A lysine on a helix of the target meets a tyrosine, an asparagine and a pair of aspartates from the starting nanobody. The target is a stress responsive A/B barrel domain-containing protein from Verticillium, and the site is mostly helical. Every structure and binding outcome here comes from computation, not experiment.

Target sequence: MTINRITLFKIAKDEDRATLLGFYKTMQQTALKDGKPYILGVKAGVAAPNPRDQGYTVAVQSTFASTEDMAFYDNECAGHAKLKAFVKTVHEGAMMVYFENALE

Starting nanobody: QVQLQESGGGLVQAGGSLRLSCAVSGSNFRILALGWYRQAPGKQREFVASIFSDGSTRYRDSVKGRFTISRDNAKNTVYLQMNSLKPEDTAVYYCNADTYWYGPEPGVGDYWGQGTQVTVSS

Predicted starting complex, target first:
């Protein structure tokens, strides 16, 4: 049961968005659980401006094999901890939702 | 367990200086970042400055050139030197630590102090 995760950030400066994307660029390969990569996929980008964006400027799609792996990502993963320490200094808001694919 | 204790707040005239200190105590943790945030009445808490484990620093644009964050590893203390203070710097200042514990139960920590009042009179 794959877990799909959507994360959105309100980040005003181009340089800060680029730095955040740099963390995500290597996250899948460098985030380890028991010495092994555990994140199934990571995609991220700068949000294209549009009237419905509500001020969000970066979007992230990530996938995990289980809610246990996602809990590790949030609570125990050193790589994600470094990302969170950075992004806290630059964002004006964030949201996260996660789900199992209901269409399969 | 990490505990943060701020000190050094007070009342100062515009143009003056203050140095805030935050003593960090606890065991079995590694500090990823230490920082200062502030909150004025009726406003959201906002980022002021951070120092990361690699020594790099970040500042809110409105304080660059006036505020300096530094860390004394021997005393396990982070400082915020605030120069050329303005009335708009008036706020409760909070110390924050982002930690990671590499022990048998690894974990992420996000710790906050109780805050220290800084009031800048015109």
């Amino acid at each position: 049961m794959t877990i799909n995760r959507i994360t959105l950030f309100k980040i005003a400066k181009d340089e800060d968005r680029a730095t955040l994307l740099g963390f995500y660029k290597t996250m899948q390969q460098t985030a380890l659980k028991d010495g092994k990569p555990y994140i199934l996929g990571v995609k991220a980008g700068v949000a294209a401006p549009n009237p419905r964006d509500q001020g969000y400027t970066v979007a992230v799609q990530s996938t995990f094999a289980s809610t246990e792996d996602m809990a590790f990502y949030d609570n125990e993963c050193a790589g994600h901890a470094k990302l969170k320490a950075f992004v806290k200094t630059v964002h004006e808001g964030a949201m996260m939702v996660y789900f199992e694919n209901a269409l399969e | 367990q990490v505990q943060l204790q701020e000190s050094g707040g007070g009342l100062v005239q515009a143009g003056g200086s203050l140095r805030l200190s935050c003593a960090v105590s606890g065991s079995n943790f590694r500090i990823l970042a230490l920082g200062w945030y502030r909150q004025a009445p009726g406003k959201q808490r906002e980022f002021v400055a951070s120092i990361f484990s690699d020594g790099s620093t970040r500042y809110r644009d409105s304080v660059k050139g006036r505020f300096t964050i530094s860390r004394d590893n021997a005393k396990n203390t982070v400082y915020l030197q605030m120069n050329s203070l303005k009335p708009e710097d008036t706020a409760v200042y909070y110390c924050n630590a982002d930690t990671y514990w590499y022990g048998p139960e690894p974990g992420v920590g996000d710790y906050w102090g109780q805050g220290t009042q800084v009031t800048v009179s015109s």

Numbering runs sequentially along each chain, without an antibody scheme. The lysine is the target's K88. Each step mutates the binder, starting from the best design so far.

## Step 1: position 32

The first mutation is L to D at position 32, in CDR1, where leucine packs against the target's A81 and K82. Predicted binding is greatly weakened relative to the starting design, and no reliable pose emerges. Aspartate might seem a partner for K82, but it probably brings a poorly hydrated charge against A81 while giving up nonpolar contact. Leucine stays.

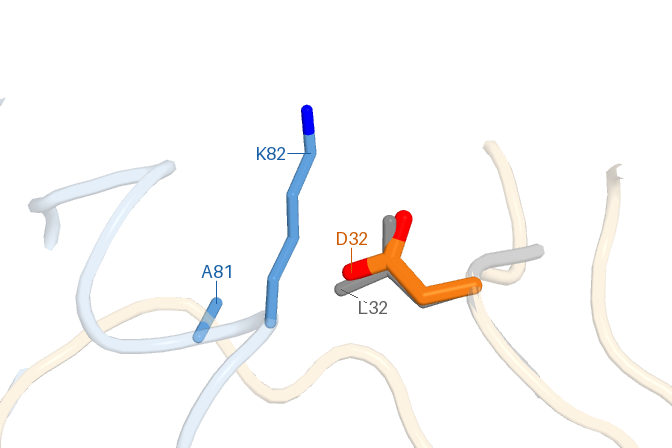
L to D at position 32, overlaid on the earlier pose near A81 and K82, with the old side chain gray, the new one orange and target residues blue. In every panel, a dashed line is a polar contact in that particular model; the discussion ignores those that don't recur across predictions.

## Step 2: position 58

R58, in CDR2, forms a salt bridge with the target's D16, packs on F86 and hydrogen bonds to T89. Changing R to N at position 58 may render the binder far less potent. The mutant cannot be placed with confidence. Asparagine is short and neutral, and presumably cannot span the same partners, so arginine remains.

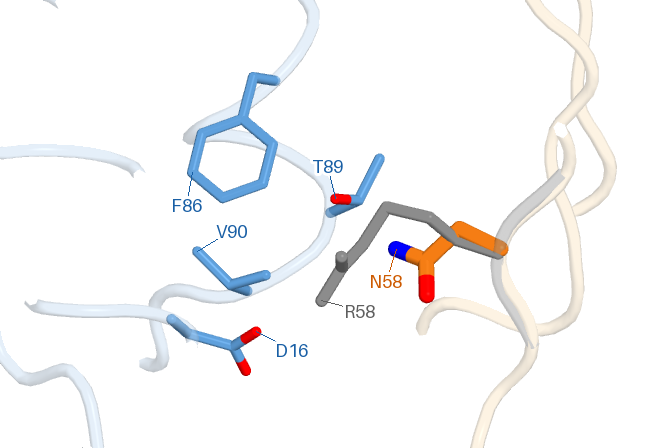
R to N at position 58, overlaid on the earlier pose near the target's D16, F86 and T89.

## Step 3: position 52

F to Y at position 52 adds a hydroxyl to a CDR2 ring that rests on the target's F86. The mutant should bind much less avidly than the best design so far. Its pose is uncertain, leaving no contacts to explain the drop, though a polar tip may be awkward on this nonpolar patch. Phenylalanine is kept.

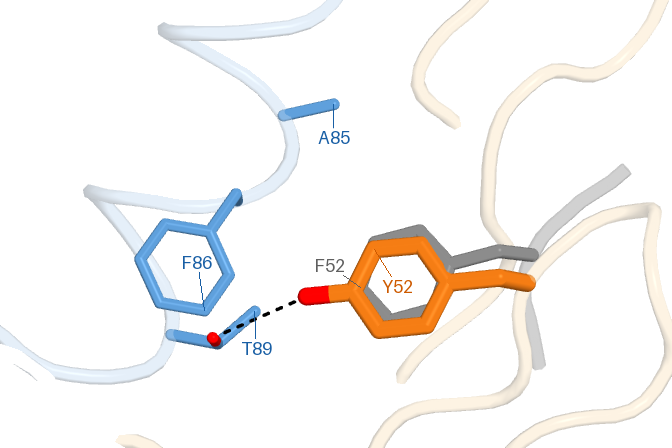
F to Y at position 52, beside the target's A85, F86 and T89.

## Step 4: position 108

V108, in CDR3, makes a backbone-to-backbone hydrogen bond with the target's N75 and packs on N75, E76 and A81. V to F at position 108 is a probable impairment. No dependable complex is modelled. A rigid ring may be too bulky where the backbones approach so closely, and the mutation is dropped.

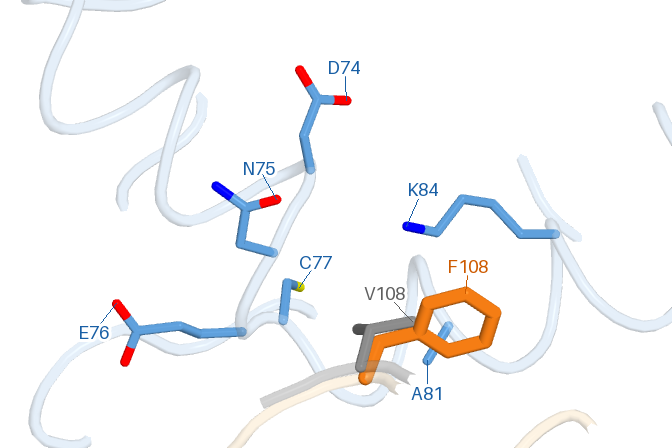
V to F at position 108, among target residues including N75, E76 and A81.

## Step 5: position 100

Y100, also in CDR3, hydrogen bonds to the backbone of the target's E76 and packs along E76, C77 and A78. Swapping Y to F at position 100 is expected to leave a weaker binder. The ring keeps its packing and also reaches A81, but the hydrogen bond is gone. The hydroxyl appears to be worth more than the added contact, so tyrosine stays.

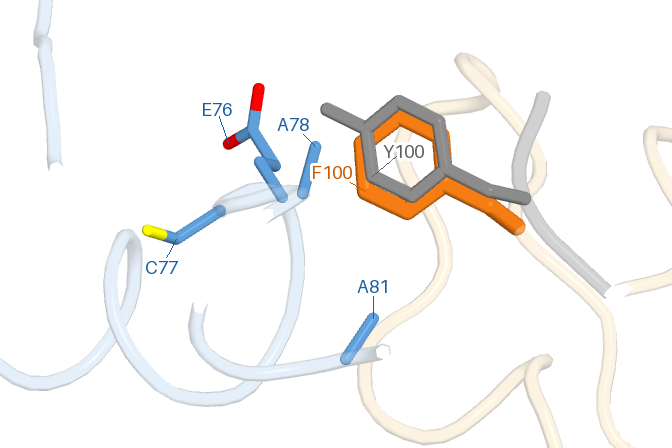
Y to F at position 100, against the target's E76, C77, A78 and A81.

## Step 6: position 58

R to F at position 58 puts an aromatic ring in place of the arginine that links the target's D16, F86 and T89. Binding is predicted to be much weakened, and the pose is unresolved. A ring could in principle pack on F86, but it offers nothing to D16 or the hydroxyl of T89, which may be why it is set aside.

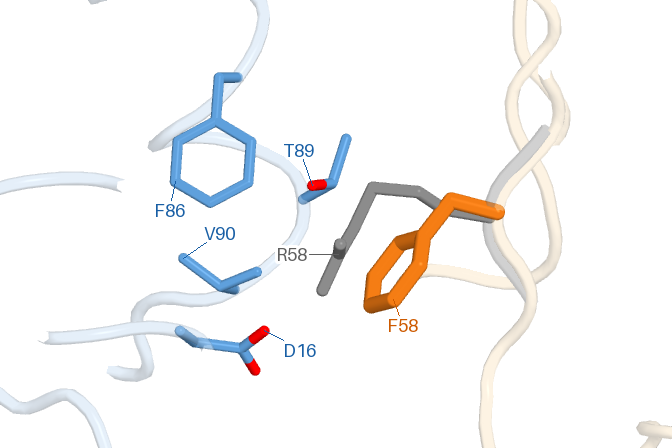
R to F at position 58, overlaid on the earlier pose near the target's D16, F86 and T89.

## Step 7: position 108

V to I at position 108 lengthens the side chain lying on the target's N75, E76 and A81. This may render the binder more potent than the best design so far. Isoleucine keeps the same partners and the backbone hydrogen bond to N75. It probably fills the space a little better while retaining valine's branched shape, without the bulk of phenylalanine. I108 is carried forward.

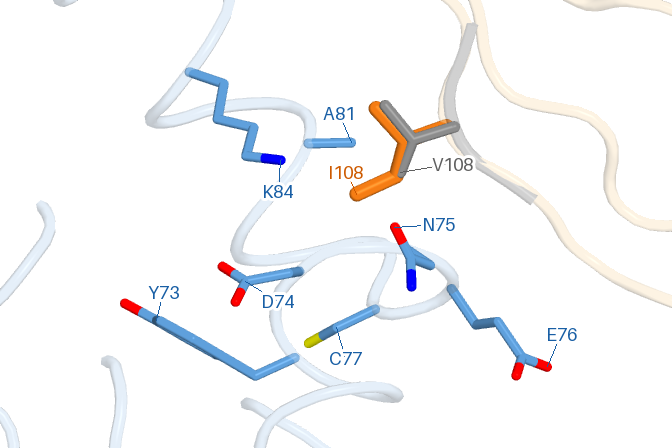
V to I at position 108, among target residues including N75, E76 and A81.

## Step 8: position 107

The neighboring G107 only grazes the target's N75 and E76. With G to R at position 107, the mutant should bind more avidly than the best design so far. Arginine touches those residues just as lightly, so the contacts do not explain the gain. Attraction to the acidic E76 or a less flexible loop could contribute. R107 is adopted alongside I108.

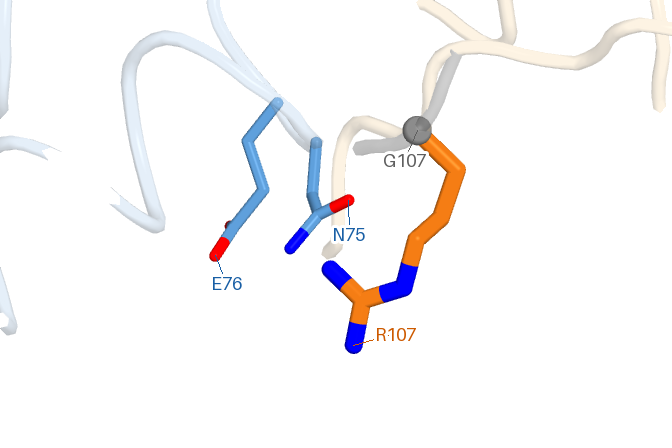
G to R at position 107, near the target's N75 and E76.

## Step 9: position 100

Y to L at position 100 replaces the ring that lies along the target's E76, C77 and A78 and bonds to the E76 backbone. The probable result is a large impairment. Leucine packs only on A78. Losing much of the packing as well as the hydrogen bond likely explains why it costs more than phenylalanine does. Tyrosine is retained.

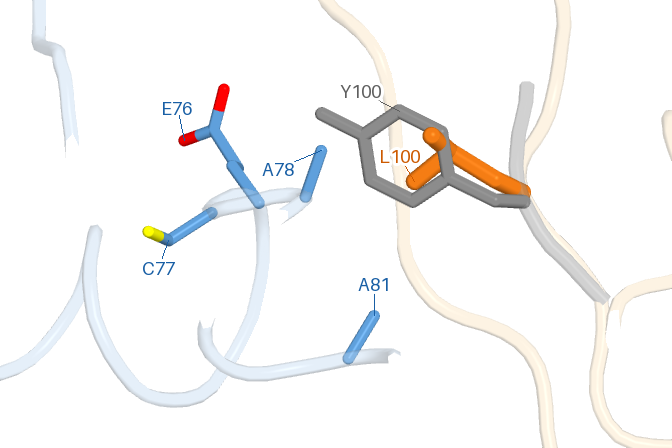
Y to L at position 100, with the target's E76, C77, A78 and A81.

## Step 10: position 52

In the best design so far, F52 packs on the target's A85 as well as F86. Swapping F to M at position 52 is predicted to leave a weaker binder. Methionine merely brushes both residues. A flexible chain seems unable to replace the broad face of the ring, and the mutation is discarded.

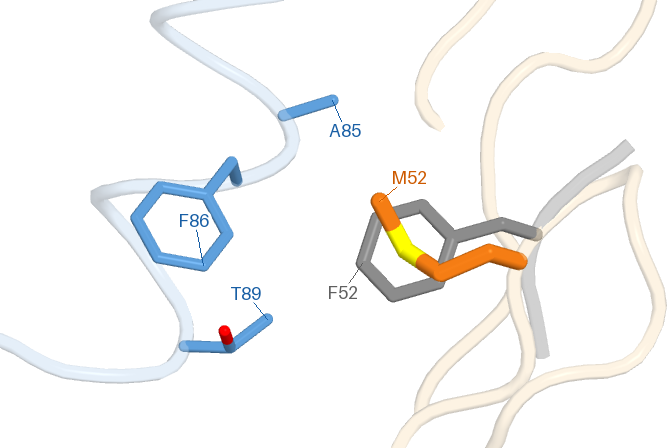
F to M at position 52, beside the target's A85, F86 and T89.

## Step 11: position 98

D98, in CDR3, packs on the target's A85 and K88 and forms a salt bridge with that lysine. With D to I at position 98, computed binding is greatly weakened. Isoleucine preserves the packing, and the binder's W112 now touches K88, but the salt bridge is lost. Nonpolar contact apparently cannot stand in for this charge pair, so aspartate stays.

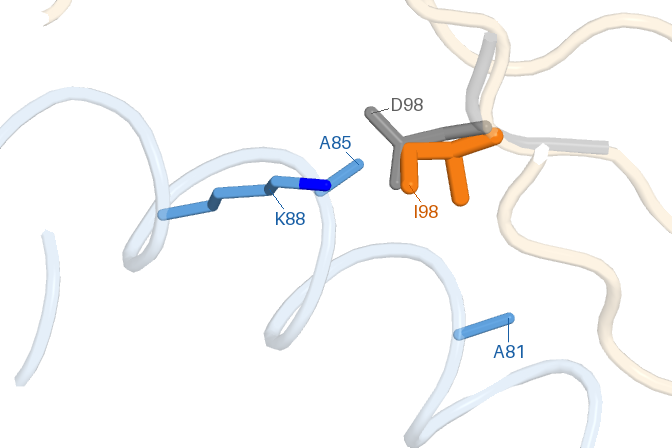
D to I at position 98, facing the target's A81, A85 and K88.

## Step 12: position 102

Y102, in CDR3, has no lasting contact with the target. Changing Y to D at position 102 may render the binder more potent. Aspartate makes no persistent contact either, so the cause is unclear. Longer-range attraction to the target's K82 and a shift in the loop's preferred shape are both possible. D102 joins R107 and I108 in the best design so far.

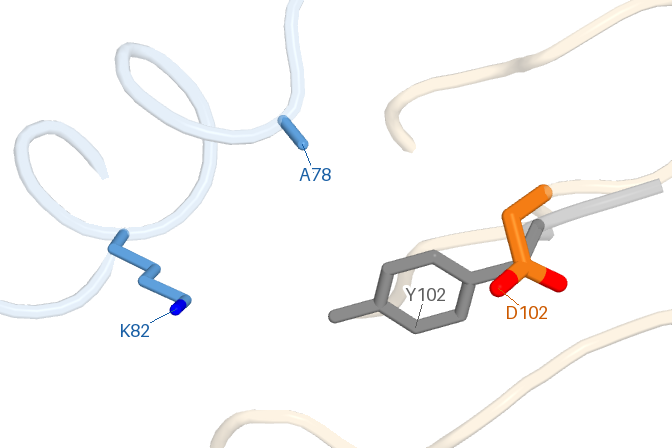
Y to D at position 102, shown with the target's A78 and K82.

## Step 13: position 100

Y to W at position 100 enlarges the ring that covers the target's E76, C77 and A78 and bonds to the E76 backbone. The mutant should bind far less avidly. Tryptophan keeps a hydrogen bond to that backbone, but packs on A78 and A81 instead. Like leucine, it loses the packing on E76 and C77, which suggests that this fit matters even when the bond survives. Tyrosine remains.

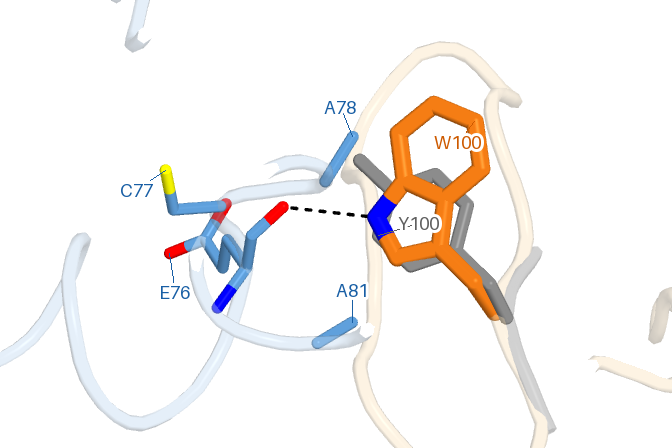
Y to W at position 100, with the target's E76, C77, A78 and A81.

## Step 14: position 58

R to I at position 58 puts a branched hydrocarbon where arginine engages the target's D16, F86 and T89. A severe impairment is probable, and the modelling settles on no clear pose. Polar, aromatic and aliphatic replacements all fare badly, pointing to arginine's combination of reach, charge and hydrogen bonding. It is kept.

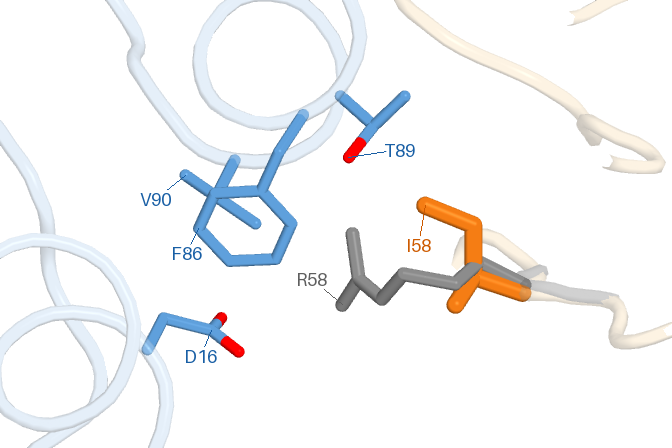
R to I at position 58, overlaid on the earlier pose near the target's D16, F86 and T89.

## Step 15: position 52

F to L at position 52 shortens the side chain covering the target's A85 and F86. The swap is expected to leave a weaker binder. Leucine holds no steady contact with the target. As with methionine, hydrophobicity seems insufficient without the ring's reach and flat shape, and the mutation is not taken up.

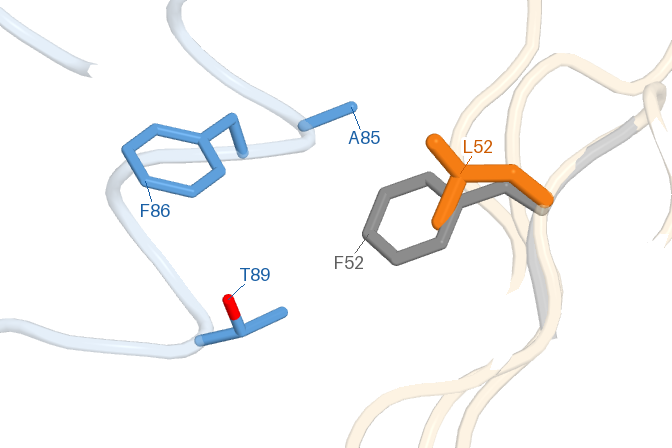
F to L at position 52, beside the target's A85, F86 and T89.

## Step 16: position 96

N96, in CDR3, hydrogen bonds to the target's K88. For N to E at position 96, the prediction is weakened binding, although glutamate does form a salt bridge with the lysine. The binder's D98 and D110 already pair with K88, so another carboxylate may add more repulsion and dehydration cost than attraction. Asparagine stays.

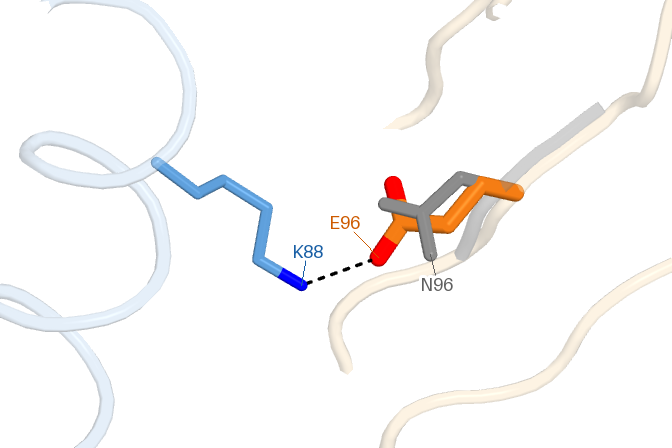
N to E at position 96, next to the target's K88.

## Step 17: position 52

F to Y at position 52 returns, now in a design carrying D102, R107 and I108, where the ring packs on the target's A85 and F86. It may render the binder less potent, a milder setback than in step 3. This time tyrosine keeps the packing and adds a hydrogen bond to T89. The contacts alone do not explain the loss, but the bond may not repay stripping water from the hydroxyl. Phenylalanine is retained.

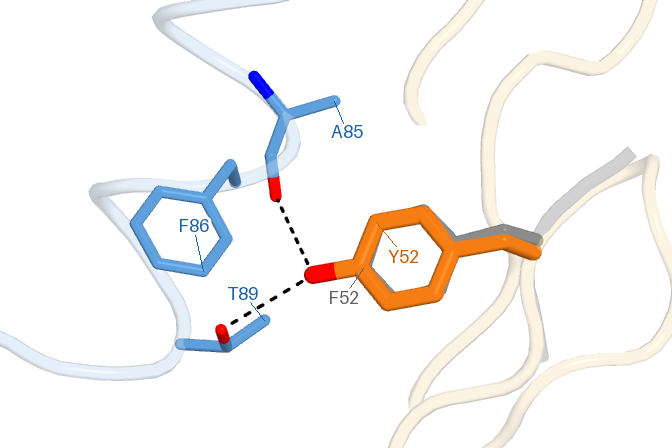
F to Y at position 52, with the target's A85, F86 and T89.

## The best design

The best design overall comes from step 12 and combines V to I at position 108, G to R at position 107 and Y to D at position 102. It is predicted to bind far better than the starting nanobody, with a confidently modelled interface.

Final nanobody: QVQLQESGGGLVQAGGSLRLSCAVSGSNFRILALGWYRQAPGKQREFVASIFSDGSTRYRDSVKGRFTISRDNAKNTVYLQMNSLKPEDTAVYYCNADTYWDGPEPRIGDYWGQGTQVTVSS

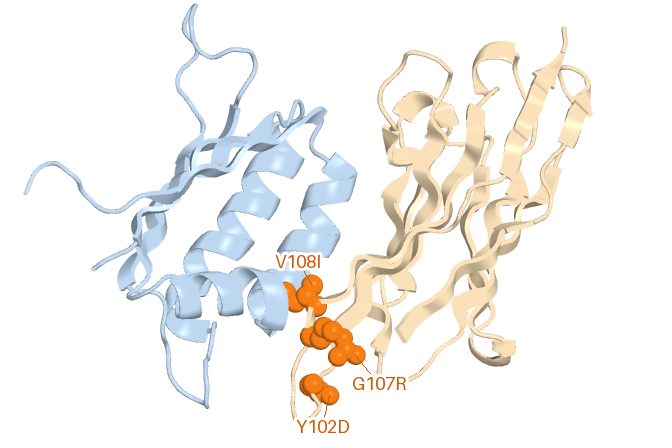
The whole final complex, with the target pale blue, the binder pale orange and the side chains that differ from the start as orange spheres.

## What this target wants

Around the target's K88, the predictions favor aspartate at binder position 98 and neutral asparagine at 96. The binder's D110 and Y37 complete that group, although neither is varied here. The same holds for the binder's F47, on the target's T89, and D61, paired with the target's K13.

Along the target's helical face, the predictions favor arginine at binder position 58 to join D16, F86 and T89, phenylalanine at 52 to cover A85 and F86, and leucine over aspartate at 32, against A81. Toward the target's N75 to A78, they favor tyrosine at binder position 100, for both its fit and its hydroxyl, and isoleucine at 108 beside the backbone hydrogen bond. Arginine at 107 and aspartate at 102 are also preferred, for reasons that direct contacts do not reveal.

The changes to avoid, by these predictions, are removing the charge at 58 or 98, adding an acid at 32 or 96, placing a bulky ring at 108, and exchanging the aromatics at 52 and 100, even for close relatives. A new hydrogen bond or salt bridge does not by itself improve predicted binding. The computed gains all come from modest filling or changes at the fringe of CDR3, with the existing polar contacts left intact.